Biochemist: The target is the HEPN AbiJ-N-terminal domain-containing protein from an Acidobacteriota bacterium. The site mixes greasy and aromatic side chains with charged ones, so how does a binder cover the former without stranding the latter away from water? We start with a 64-residue minibinder.

Target: MVYGDEHAAATFQKACNDLFEREVSGYRFVDGKVAPITSQEEVGEVEEAANVAGRMKPGAVHFQRALELLADRKSPDYRYSVKESISAVEAACRVLAGKPKAQLTDLLRKVKDTVGLHPALEKAFVSMYGYTSDEQGVRHSLLDESNLTFEDAKFMLVSCAAFVNYLRAKAARSGLGL

Starting binder: MEELKRKLREWIEEYPNPKRRAALRKALAILDADPDILAHPGSDSSRAFFEALAEAYEEFRRGR

Predicted starting complex, target first:
Amino acid sequence: MVYGDEHAAATFQKACNDLFEREVSGYRFVDGKVAPITSQEEVGEVEEAANVAGRMKPGAVHFQRALELLADRKSPDYRYSVKESISAVEAACRVLAGKPKAQLTDLLRKVKDTVGLHPALEKAFVSMYGYTSDEQGVRHSLLDESNLTFEDAKFMLVSCAAFVNYLRAKAARSGLGL
Amino acid sequence: MEELKRKLREWIEEYPNPKRRAALRKALAILDADPDILAHPGSDSSRAFFEALAEAYEEFRRGR
Repeated sequence: MVYGDEHAAATFQKACNDLFEREVSGYRFVDGKVAPITSQEEVGEVEEAANVAGRMKPGAVHFQRALELLADRKSPDYRYSVKESISAVEAACRVLAGKPKAQLTDLLRKVKDTVGLHPALEKAFVSMYGYTSDEQGVRHSLLDESNLTFEDAKFMLVSCAAFVNYLRAKAARSGLGL
Repeated sequence: MEELKRKLREWIEEYPNPKRRAALRKALAILDADPDILAHPGSDSSRAFFEALAEAYEEFRRGR
């Protein structure tokens, strides 16, 4: 059985994170990368979203890239990390909606109907992603800011990961094959 | 910090995977040279330390 090696890696990562916590480090292992993300809940959401296999893998690849850009300790790229986080949501929604070319707003509307997303939640994410996306035609977005910070990139990575995890759970409860 | 060093030494001795052992020894050497490394996340030493740990992670994942 070849699965034991991933278990060993997870055990190593957890042991390191336990020790980093005891040493009051501002860093943790997240999906094999060391990042300044210390909340166990935030780490969990990112790792879940970044490790999806199958049809939803394109979104997971975007999350892996977003994390890599945020975690680069010498030359982080917070702007592009935010862009990759949004791209991950778009990729996930394209799969769930079955629409390879639609804009994010249309994708979220279709996904809402497909998985039963509450209209208020759909509107909230449309607003959040609309301010960070060219698709809305609004350019007062987070991506236009010259002072994008680690906290901005982390918020977007974690919130987008959590949203995709939530949509996947809703899709599974609705009987969609993913 | 002594707990982290002890754990690194345990991993180095546990199984004789040469690449994993080399990565762990690199991390331990950096930690021995800078015991406050976790407090200085932007330094070249910190980057090298975390890169060494990431290398060890990959060798654990590969099972070698």

Structural biologist: That takes a match in both shape and charge. The structures and outcomes here are all computed, so they are informed guesses rather than measurements.

Biochemist: What does L53F do, in the binder's third helix?

Structural biologist: Computed binding goes down. Neither the starting design nor this variant docks convincingly, so no contact explains the drop.

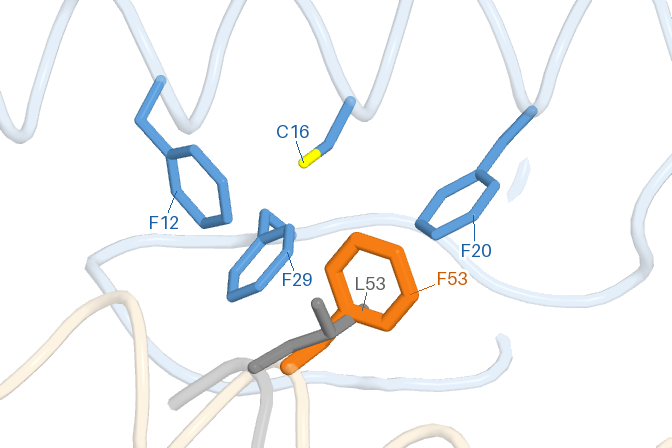
L53F near target Phe12, Cys16, Phe20 and Phe29, with the old side chain gray, the new one orange and target residues blue. Each close-up shows one of several predicted models, with close polar atoms joined by dashes; the description keeps to bonds found in a majority of the models.

Biochemist: And W11L, in the first helix?

Structural biologist: It underperforms the start in silico. Leucine offers less surface than tryptophan, but with the placement still uncertain, I can't say what is lost.

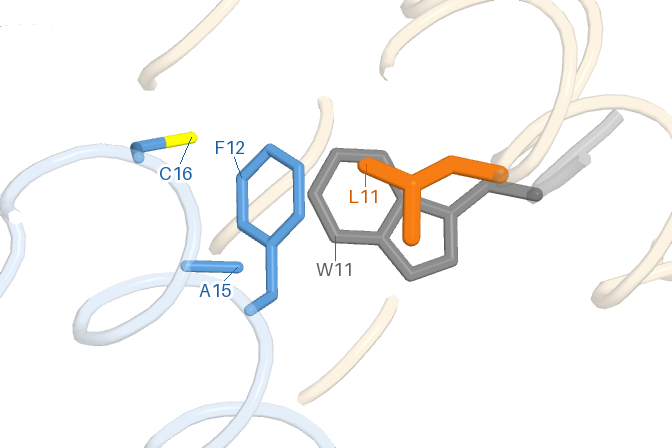
W11L near target Phe12, Ala15 and Cys16.

Biochemist: What about L53W?

Structural biologist: It is predicted to be damaging. The bulky indole brings no reliable binding mode, which leaves the cause open.

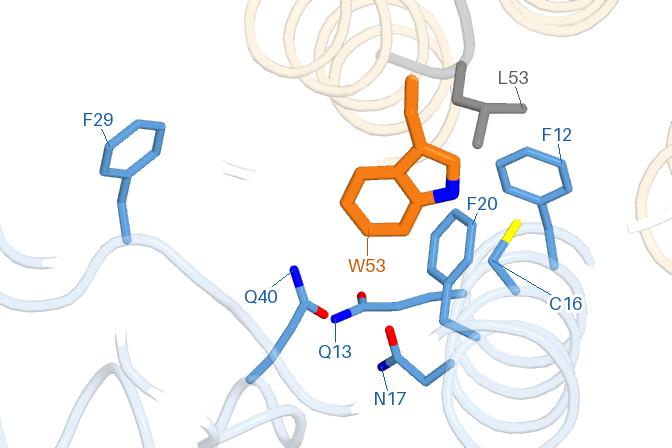
L53W with target residues including Phe12, Cys16, Phe20 and Phe29.

Biochemist: Suppose we pair K7W/A54L, in the first and third helices?

Structural biologist: Computed binding falls. Both mutations add hydrophobic bulk, but the docking stays unresolved and I can't separate their effects.

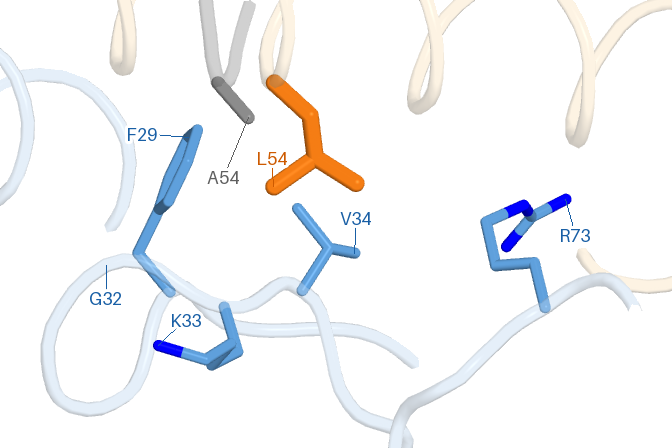
A54L near target Phe29, Gly32, Lys33, Val34 and Arg73.

Biochemist: How does F60M fare, late in the third helix?

Structural biologist: It is predicted to be tolerated, with about no change. A flexible nonpolar chain replaces the ring, again without a trustworthy pose. The start remains the current lead.

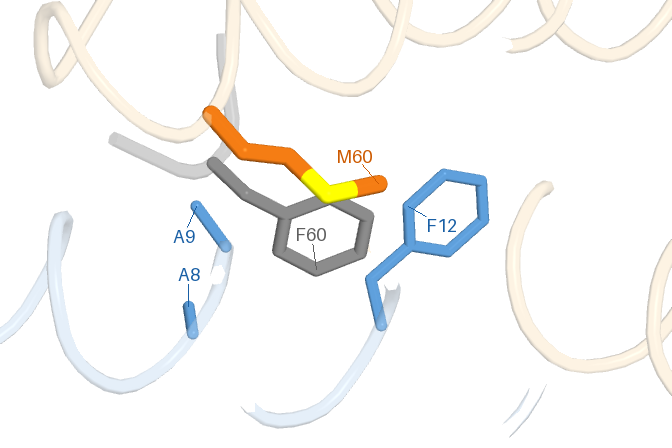
F60M near target Ala8, Ala9 and Phe12.

Biochemist: And E51D, in the same helix?

Structural biologist: Computed binding goes up, and this becomes the current lead. There is now a credible pose, in which binder Asp51 forms a salt bridge with target Arg73. Aspartate keeps glutamate's charge on a shorter, less mobile arm, which may suit that pairing.

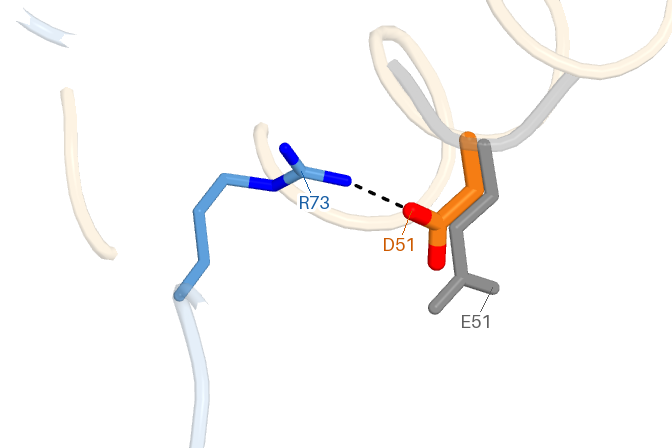
E51D with target Arg73.

Biochemist: On that background, what about L4I/F49Y?

Structural biologist: The pair underperforms in silico. In the first helix, Ile4 keeps leucine's contact with target Leu19 and adds Glu23. In the third, Tyr49 grazes target Phe20, where Phe49 has no consistent partner. However, binder Met1 stops packing against Glu23, and binder Leu38 leaves Phe20. Those losses may outweigh the gains, though I can't assign them to either mutation.

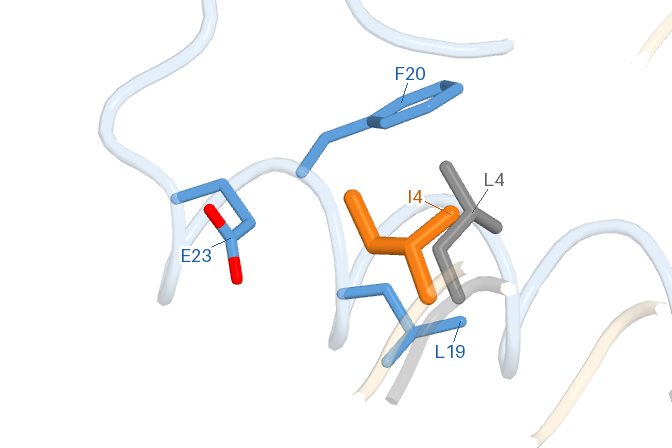
L4I with target Leu19, Phe20 and Glu23.

Biochemist: What happens with F60S?

Structural biologist: It is predicted to be damaging. In the current lead, binder Phe60 covers target Ala8, Ala9 and Phe12. Serine keeps only Ala9, and a hydrogen bond appears between its backbone and that of target Asp5. That probably cannot repay uncovering a nonpolar patch, and methionine's earlier tolerance fits a need for greasy bulk.

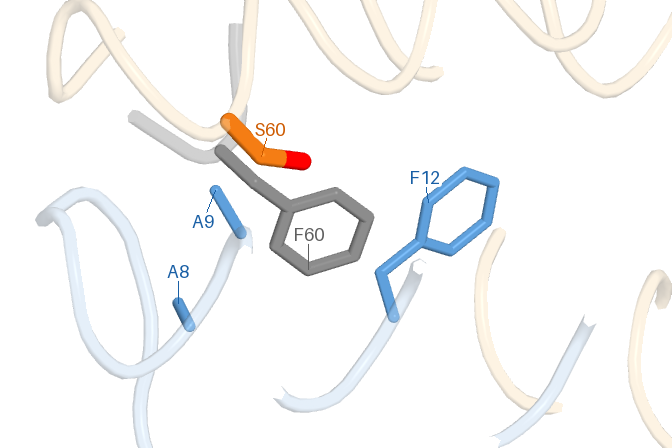
F60S with target Ala8, Ala9 and Phe12.

Biochemist: And M1A, at the binder's N-terminus?

Structural biologist: Computed binding holds about level, so we keep Met1. Alanine gives up the packing against target Glu23 but retains the backbone hydrogen bond to it, suggesting that the methionine side chain adds little.

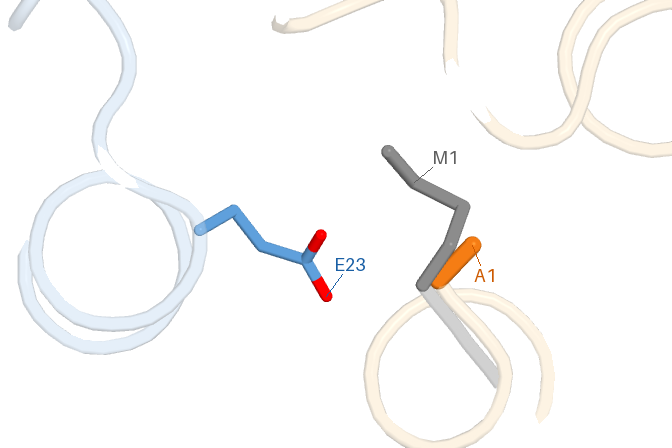
M1A with target Glu23.

Biochemist: What does R47N/L53F do, with both in the third helix?

Structural biologist: It outperforms the current lead in silico and takes its place. Binder Arg47 only brushes target Arg73, whereas Asn47 rests against it, perhaps because like charges no longer repel. Phe53 keeps leucine's contacts with target Phe20 and Phe29 and also reaches Cys16. Meanwhile, binder Leu38 loses Phe20 and binder Pro41 loses Tyr27. Since L53F alone underperforms on the starting background, either its partner or the presence of Asp51 may matter, and neither mutation earns sole credit.

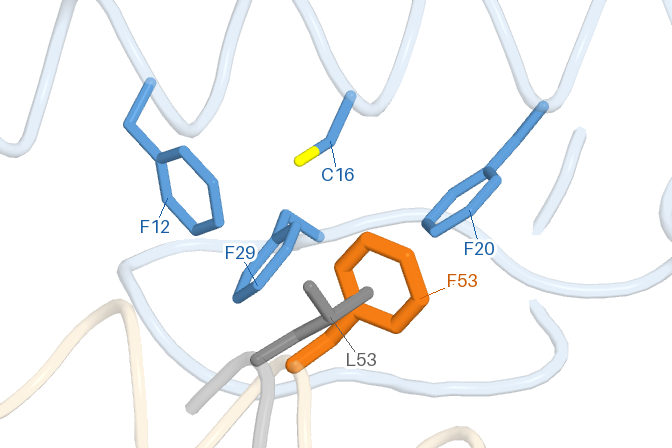
L53F with target Phe12, Cys16, Phe20 and Phe29.

Biochemist: How about W11F?

Structural biologist: Computed binding goes down sharply. Binder Trp11 lies across Phe12, Ala15 and Cys16 on a target helix, and phenylalanine keeps the first two but misses Cys16. With leucine also underperforming, I infer that this position needs the indole's full breadth.

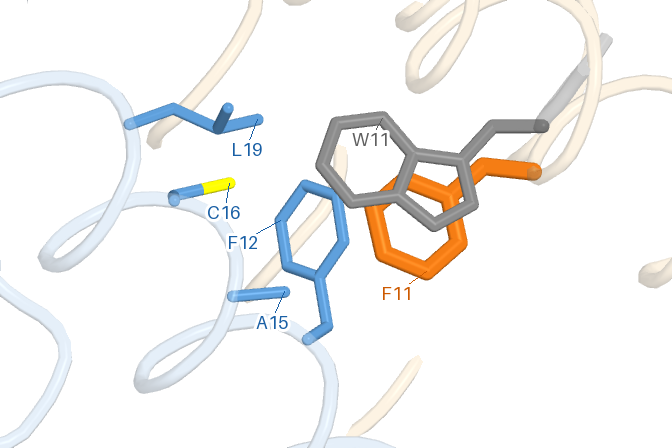
W11F with target Phe12, Ala15, Cys16 and Leu19.

Biochemist: And F50Y, in the third helix?

Structural biologist: It is predicted to be advantageous, and we carry it forward. The ring still nestles against target Phe20, Tyr27, Val34 and Arg73, and the tyrosine adds a hydrogen bond to Ser25 in a target loop. The likely benefit is a polar partner gained with the packing intact.

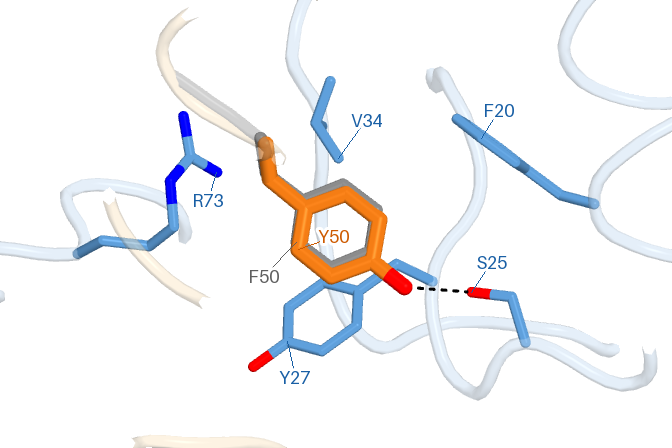
F50Y with target Phe20, Ser25, Tyr27, Val34 and Arg73.

Biochemist: What does L4I do by itself?

Structural biologist: It is predicted to be tolerated, with no real gain, so Leu4 stays. The side chain trades contact with target Leu19 for Glu23, apparently an even exchange. That casts suspicion on F49Y in the earlier pair, although the background differs.

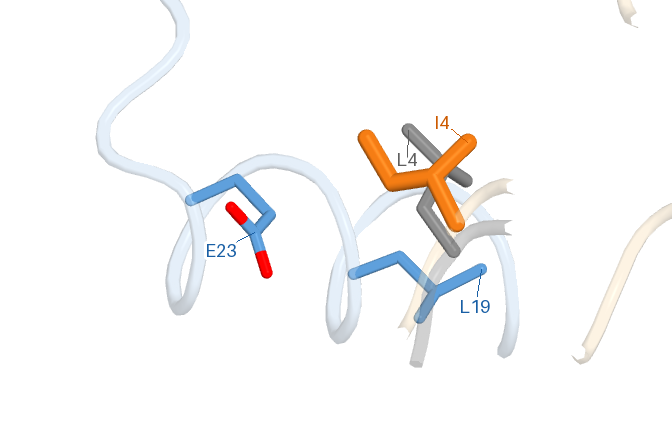
L4I with target Leu19 and Glu23.

Biochemist: And F53I?

Structural biologist: Computed binding is essentially unchanged, and we keep Phe53. Isoleucine holds on to target Phe20 and Phe29 and swaps Cys16 for Phe12. Elsewhere, binder Phe49 gains Phe20 while binder Leu38 loses Ser25. This hydrophobic patch seems not to require an aromatic partner.

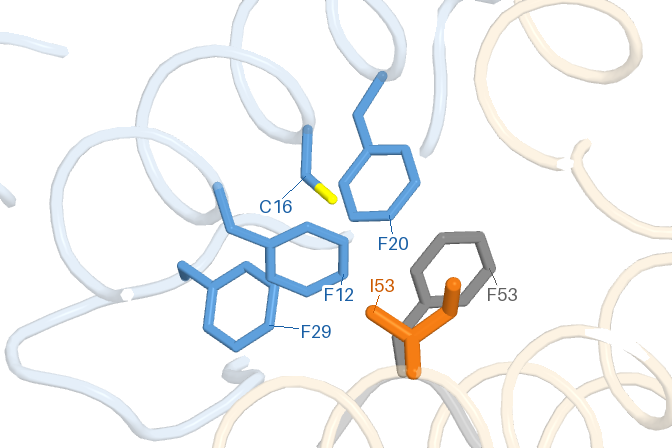
F53I with target Phe12, Cys16, Phe20 and Phe29.

Biochemist: What about L38I/R61K?

Structural biologist: The pair performs on a par with the current lead in silico and isn't adopted. In a binder loop, Ile38 touches target Glu23 and Ser25 just as leucine does. Near the end of the third helix, Lys61 contacts target Glu6, whereas arginine contacts Ala9. Both mutations preserve the side chain's character, which may be why little changes.

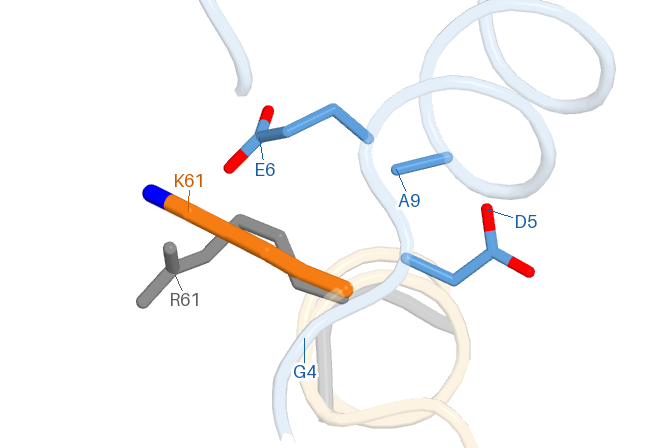
R61K with target Gly4, Asp5, Glu6 and Ala9.

Biochemist: So which design comes out best?

Structural biologist: The one carrying R47N/F50Y/E51D/L53F. It far outperforms the start in silico, and its interface is predicted with confidence.

Final binder: MEELKRKLREWIEEYPNPKRRAALRKALAILDADPDILAHPGSDSSNAFYDAFAEAYEEFRRGR

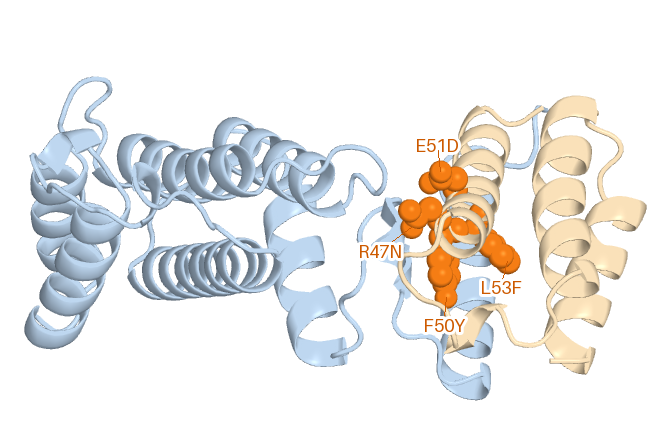
The final complex, with the target pale blue, the binder pale orange and the side chains that differ from the start as orange spheres.

Biochemist: Then what does this target want from a binder?

Structural biologist: The predictions favor broad nonpolar coverage with well-placed polar partners. On the binder, that means tryptophan at 11 over target Phe12, Ala15 and Cys16, a sizeable hydrophobe at 60 over Ala8, Ala9 and Phe12, and phenylalanine or isoleucine at 53 against Phe20 and Phe29. Binder Tyr50 supplies both packing and a hydrogen bond to target Ser25. Beside target Arg73, they favor a short acid at binder position 51 and possibly a neutral residue at 47.

Binder Tyr57 also spans target Ala9, Phe12, Gln13, Phe29 and Gly32, and binder Glu3 forms a salt bridge with target Arg22, though no variant tests either. Binder positions 1, 4, 38 and 61 appear to accept modest changes. The predictions argue against shrinking Trp11, putting a small polar residue at 60, or assuming that extra bulk, such as tryptophan at 53, will help.